# Nanobody replacements along the strands and helix of a lumazine-binding protein

The nanobody covered a mixed surface on a lumazine-binding protein from Alphaproteobacteria: strands bearing aromatic and aliphatic side chains, a helical stretch of alanine, methionine and acidic residues, and the adjoining loops.

Target sequence: MTTSEHIAALTALVETYVMAMTRGDRPALERIFFGKASEVGHYEGELLWNSRDAFIAMCEDAADAETDPFWAISSVSVQGDIAMLHVENDWAGMRFDDFLTVLLHEGSWRIVSKVYRIR

Starting nanobody: EVQVVESGGGLVQPGGSLRLSCAASGFTLSSPRVIFGWYRQAPGNQHERVAIILFNGKELYPDSVKGRFTISRDNAKNTGYLQMNSLKSEDTAVYYCATLIFRDFEDADRYWGQGTQVTVSS

Backbone model:
């Protein structure tokens, strides 16, 4: 797979991620996150360190069928079967910077970790 | 023991108002590790989210109740509320408060109350 093909696949992953997060789409989030993935960041000065399933439960609670969320990829770094993404996005009325680490496994890119900050 | 208990349901005429309470015990309702919300279920229907408070204090409401229902919390009493104004017959349902409590390195736990009936009829 060429670098151009990887970037296209990673862009599609980010679109799926942002939309699934906004819609509370558990099946989609389960497909794109590894089961042992973590979501980590600070919220109001408190460290939150969530499992994938805790993160998905939060997205389900905040599910919004109507919002068309802002998102943009600020940077992509790809090395063979690993990648790092810096994604800016709106979720639940907040602007996030996300650092996503991803691994190509069995033909698809899946998220290993999300580390975020809230602007 | 983590628990939430609803109260304040009853019979009300269309156009009336009602305030539901959700008493929390075993955890702090205002914790940034807690998502707190109200849900309802009419017979034959699935649960519908009617109000939720997110980590940043943002309140979400579906269009069916927006402008009529208000979620809030009283930290001193460790109690959540749902203020329901301009009630319609379509608001008739069993109302539940529910929390999602986040723990480090673990799945989040969801706790539901037993429900309180709200009936809107003339």
């Amino acid at each position: 797979m060429t670098t151009s093909e990887h970037i296209a696949a990673l862009t599609a992953l980010v679109e799926t991620y942002v939309m699934a997060m906004t819609r509370g789409d558990r099946p989609a989030l389960e497909r794109i996150f590894f089961g042992k993935a973590s979501e980590v960041g600070h919220y109001e000065g408190e460290l939150l360190w969530n499992s994938r399933d805790a993160f998905i439960a939060m997205c389900e609670d905040a599910a919004d069928a109507e919002t068309d969320p802002f998102w943009a990829i600020s940077s992509v770094s790809v090395q063979g079967d690993i990648a790092m993404l810096h994604v800016e996005n709106d979720w639940a009325g907040m602007r996030f910077d996300d650092f996503l680490t991803v691994l190509l496994h069995e033909g698809s890119w899946r998220i290993v970790s999300k580390v975020y900050r809230i602007r | 023991e983590v628990q939430v208990v609803e109260s304040g349901g009853g019979l009300v005429q269309p156009g009336g108002s009602l305030r539901l309470s959700c008493a929390a015990s075993g955890f702090t309702l205002s914790s940034p590790r807690v998502i707190f919300g109200w849900y309802r279920q009419a017979p034959g229907n699935q649960h519908e989210r009617v109000a939720i408070i997110l980590f940043n204090g943002k309140e979400l409401y579906p269009d069916s109740v927006k402008g009529r229902f208000t979620i809030s919390r009283d930290n001193a009493k460790n109690t959540g509320y749902l203020q329901m104004n301009s009630l319609k017959s379509e608001d008739t349902a069993v109302y539940y408060c529910a929390t999602l409590i986040f723990r480090d390195f673990e799945d989040a736990d969801r706790y539901w109350g037993q429900g309180t009936q709200v009936t809107v009829s003339s």

All structures and binding effects here came from computation rather than experiment. Numbering is sequential along each chain and follows no antibody scheme. Each mutant was made from, and compared with, the best design so far, called the current lead.

## CDR2 and the target's helix

L60I, in CDR2, scored above the starting design and became the current lead. The start had no reliable placement on the target, whereas Ile60 rested against target Ala62. Its branch near the backbone may have suited that small side chain.

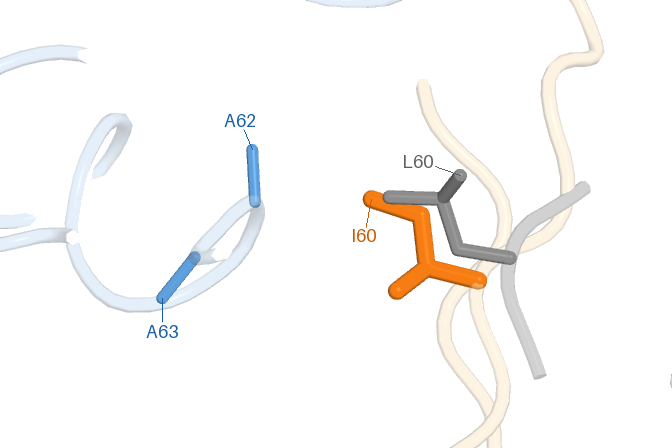
L60I near target Ala62 and Ala63, with the old side chain gray, the new one orange and target residues blue. Each close-up shows one of several predicted models, with close polar atoms joined by dashes; the text counts only contacts that most of the models share.

I60R with D107V, in CDR3, was predicted to impair binding severely. In the lead, Ile60 met target Ala62, and Asp107 hydrogen-bonded to target Ser51. The mutant could not be placed reliably. Charge at a nonpolar contact or loss of the hydrogen bond could have been responsible.

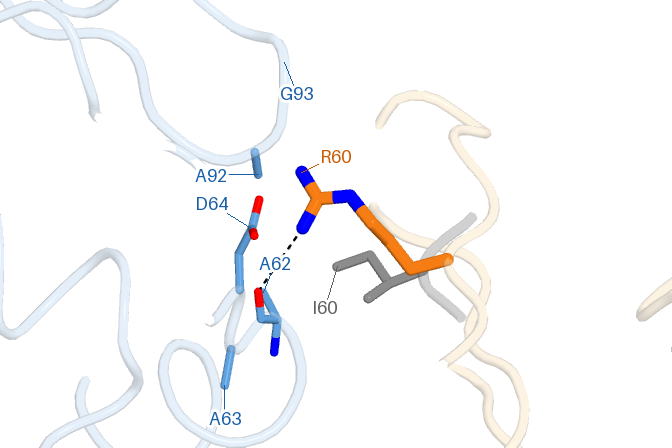
I60R with target Ala62, Asp64 and Ala92.

## The three loops and the target's strands

R33K in CDR1, with I52V, N56D and K58R in CDR2, scored below the lead. Arg33 had formed a salt bridge with target Glu46, bonded to the Leu47 backbone and lain against Leu48. Asn56 and Lys58 had engaged target Ala92, while Ile52 grazed target Asp61. These modest chemical changes left no dependable pose, and none could be blamed individually.

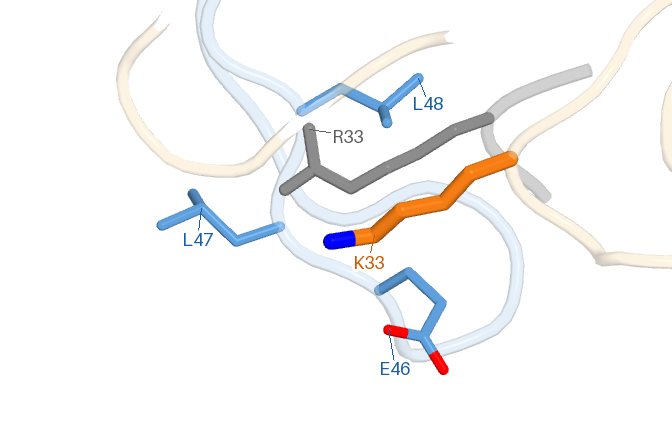
R33K beside target Glu46, Leu47 and Leu48.

With E106L, in CDR3, the nanobody was predicted to bind much more weakly. Glu106 had bonded to target Ser51 through its own backbone, which leucine could also supply, so that contact did not explain why the mutant's placement became uncertain.

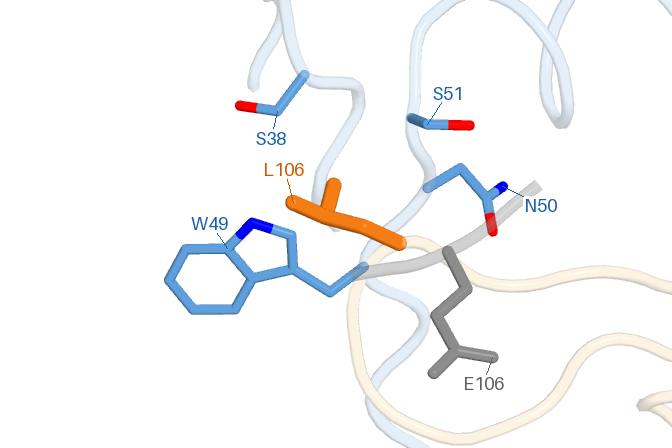
E106L near target Trp49, Asn50 and Ser51.

F55D, in CDR2, was predicted to be harmless but was not kept. Phe55 had lain against target Tyr43, Met58 and Met94. Aspartate still contacted and hydrogen-bonded to Tyr43, but left the methionines and approached the target's negative Glu44. New contacts between binder Asp104 and target Trp49 may have compensated.

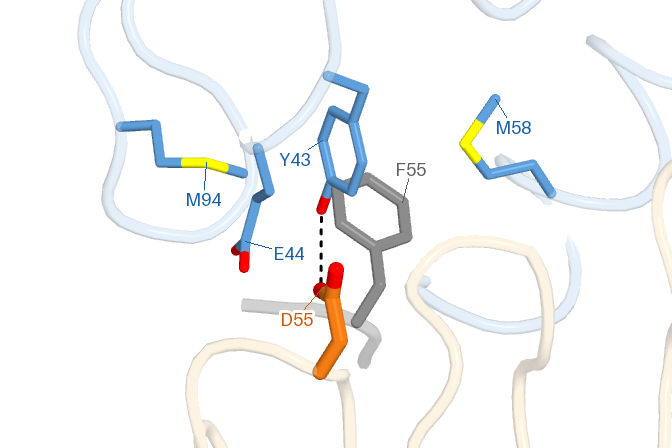
F55D among target Tyr43, Glu44, Met58 and Met94.

## CDR3 between strand and helix

F102L was predicted to improve binding greatly and gave the next lead. The CDR3 phenylalanine had pressed against target Asn50, Ala54 and Met58, which leucine only brushed. Binder Asp104 gained packing and a backbone hydrogen bond at target Trp49, while binder Phe55 lost its bond to target Tyr43. The smaller side chain may have let CDR3 settle against the strand.

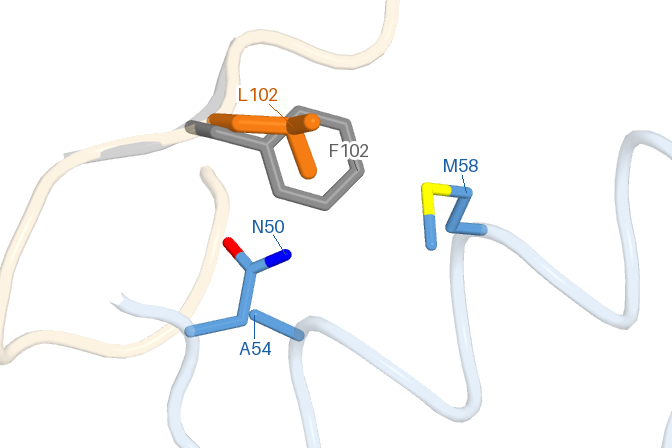
F102L beside target Asn50, Ala54 and Met58.

N56S with D107P scored level with the lead and was set aside. Serine preserved Asn56's contacts with target Ala92 and Met94. Proline gave up the hydrogen bond to target Ser51 but removed a negative charge near target Asp53, possibly an even trade.

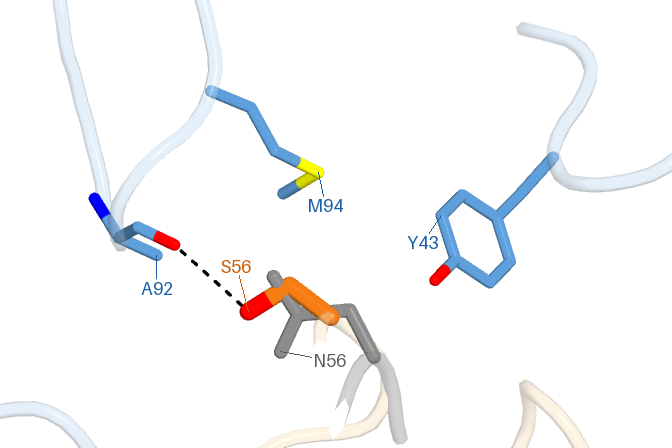
N56S with target Tyr43, Ala92 and Met94.

D104Y and R110S, both in CDR3, were together predicted to be very harmful. The pose shifted, with Tyr104 lying on target Glu46 and Leu47 instead of bonding to the Trp49 backbone. Ser110 could not replace arginine's salt bridge to target Asp61. Either lost anchor could have mattered.

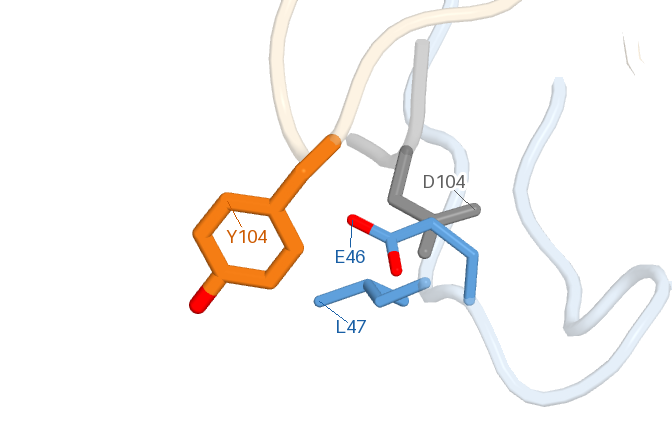
D104Y near target Glu46 and Leu47, with the old binder superimposed on the new pose.

The mutant combining R33H, L54I, D104T and F105D scored far below the lead. His33 lacked arginine's salt bridge to target Glu46, and Thr104 bonded to that glutamate instead of target Trp49. Asp105 lost phenylalanine's packing and backbone pairing with Trp49, while Ile54 in CDR2 kept contact with target Ala62. A loosened hold on the strand was a plausible cause.

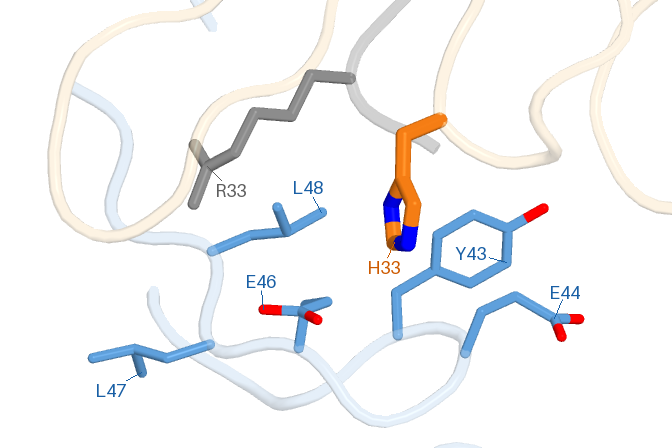
R33H among target Tyr43, Glu44, Glu46 and Leu47.

K58S with D104I was predicted to impair binding strongly. Ser58 scarcely reached target Ala92, where lysine had rested. Isoleucine could not reproduce Asp104's hydrogen bond to target Trp49, and binder Phe105 lost its backbone pairing there too, suggesting that the neighbouring bonds supported each other.

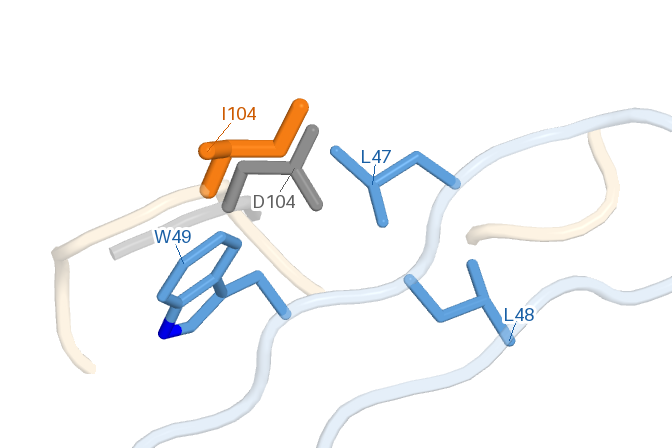
D104I beside target Leu47, Leu48 and Trp49.

## The Ala92 loop and the target's acidic residues

K58Y with R110K was predicted to be helpful, and both were carried forward. Tyr58 extended lysine's contact with target Ala92 to Gly93, whose exposed backbone can suit a flat ring. Lys110 retained the salt bridge to target Asp61. Binder Lys66 also gained a salt bridge to target Glu66, and binder Leu54 and Leu100 met target Trp91 and Asp61, respectively. Neither replacement was tested alone.

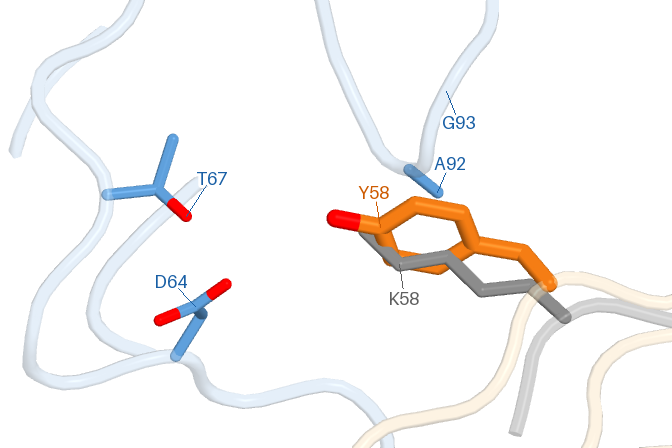
K58Y near target Thr67, Ala92 and Gly93.

R33Y scored far below the new lead. Tyrosine kept the bond to the target's Leu47 backbone and the contact with Leu48, but lost the Glu46 salt bridge. Charge therefore probably mattered, although binder Pro32, Asn56 and Leu102 also lost contacts.

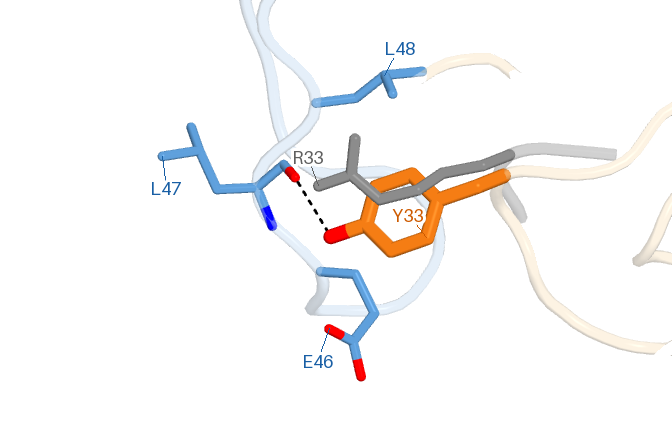
R33Y with target Glu46, Leu47 and Leu48.

## The target's Tyr43 and methionine patch

I35L, in CDR1, was predicted to leave binding about unchanged, and the lead stood. Both isomers lay against target Met58, which apparently accepted either shape. Binder Ile60 gained contact with target Asp64 without evident benefit.

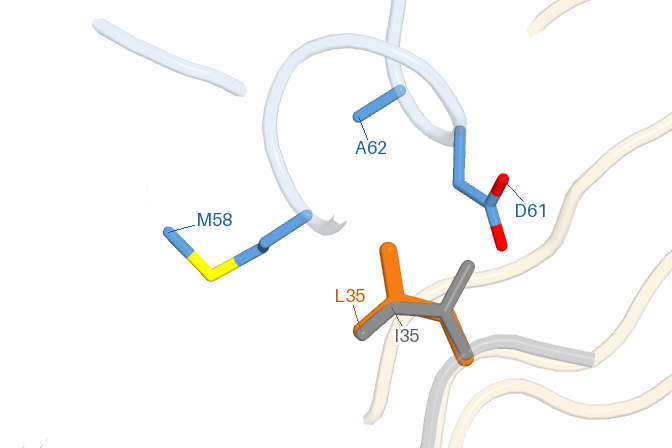
I35L near target Met58, Asp61 and Ala62.

F55W scored about even with the lead and did not displace it. The larger ring stayed on target Tyr43 and exchanged Met94 for Met58 and Trp91. Together with the earlier aspartate, this suggested a tolerant position.

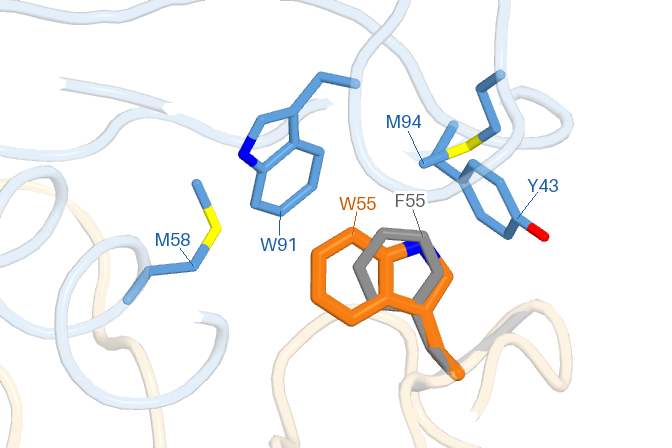
F55W among target Tyr43, Met58, Trp91 and Met94.

The N56T mutant was predicted to bind more weakly. Threonine touched target Tyr43 and Met94 but lost the bond to the Ala92 backbone that asparagine and serine had both made. Its branching may have misdirected the hydroxyl. The salt bridge from binder Lys66 to target Glu66 also disappeared.

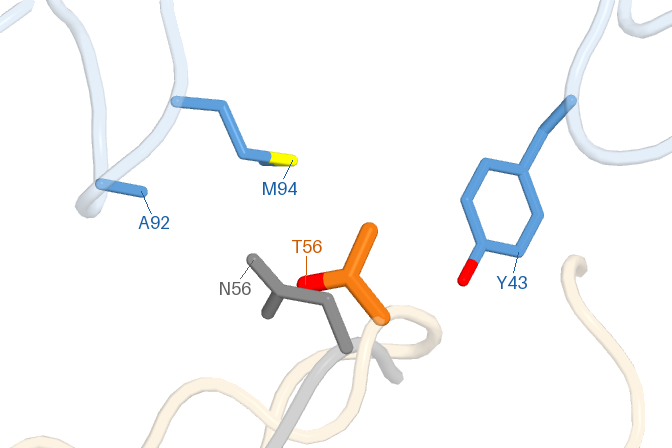
N56T beside target Tyr43, Ala92 and Met94.

Combining I35L, F55W, N56T and D107P gave a mutant predicted to bind more tightly, and all four were kept. Leu35 stayed on target Met58, Trp55 lay against target Tyr43 and Glu44, and Thr56 met target Met94, again without the Ala92 bond. Pro107 lost the bond to target Ser51, relieved the like charge near Asp53 and may have stiffened CDR3. None had helped in earlier mutants, so the gain seemed to depend on the combination, in a way the contacts did not clearly explain.

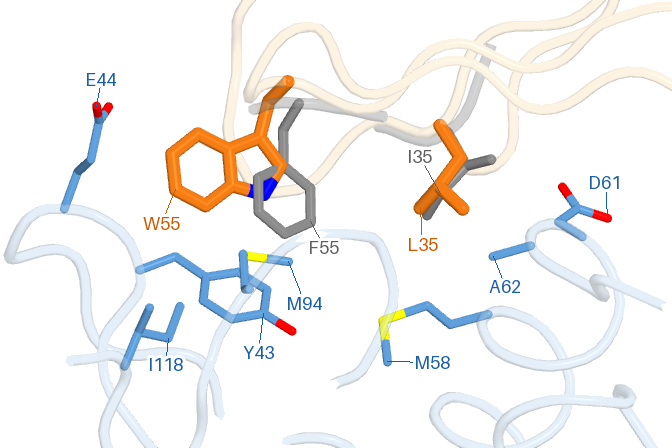
F55W and I35L with target Tyr43, Glu44, Met58 and Met94.

## The whole interface

That mutant was the best overall. It carried I35L, F55W, N56T, K58Y, L60I, F102L, D107P and R110K, scored far above the start and had a confidently predicted interface.

Final nanobody: EVQVVESGGGLVQPGGSLRLSCAASGFTLSSPRVLFGWYRQAPGNQHERVAIILWTGYEIYPDSVKGRFTISRDNAKNTGYLQMNSLKSEDTAVYYCATLILRDFEPADKYWGQGTQVTVSS

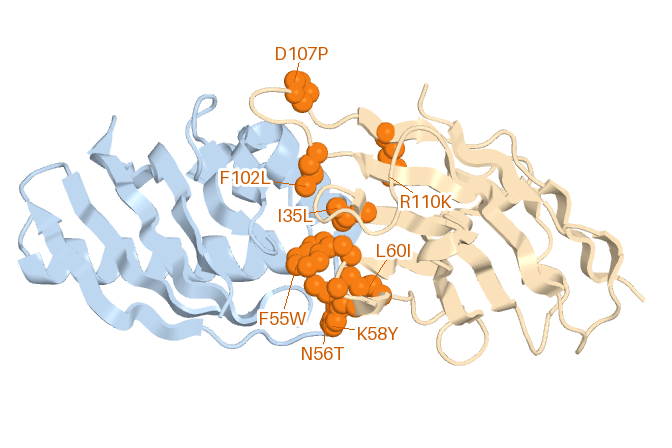
The final complex, with the target pale blue, the binder pale orange and side chains differing from the start as orange spheres.

The predictions favored polar anchors along the target's strand: binder Arg33 paired with target Glu46, binder Asp104 and Phe105 bonded to target Trp49, and binder Glu106 retained beside target Ser51. Along the target's helix, they favored aliphatic binder side chains, with Leu102 on Ala54 and Met58, Ile60 on Ala62, and leucine or isoleucine at 35 on Met58. The best designs also set a positive residue at binder position 110 opposite target Asp61 and a tyrosine at 58 over target Ala92 and Gly93.

Binder position 55 tolerated varied chemistry, whereas Thr56 and Pro107 were favored only in combination. The predictions argued against tyrosine at 33 and leucine at 106 and, less directly because other replacements came along, against replacing Asp104, putting arginine at 60 or removing the charge at 110.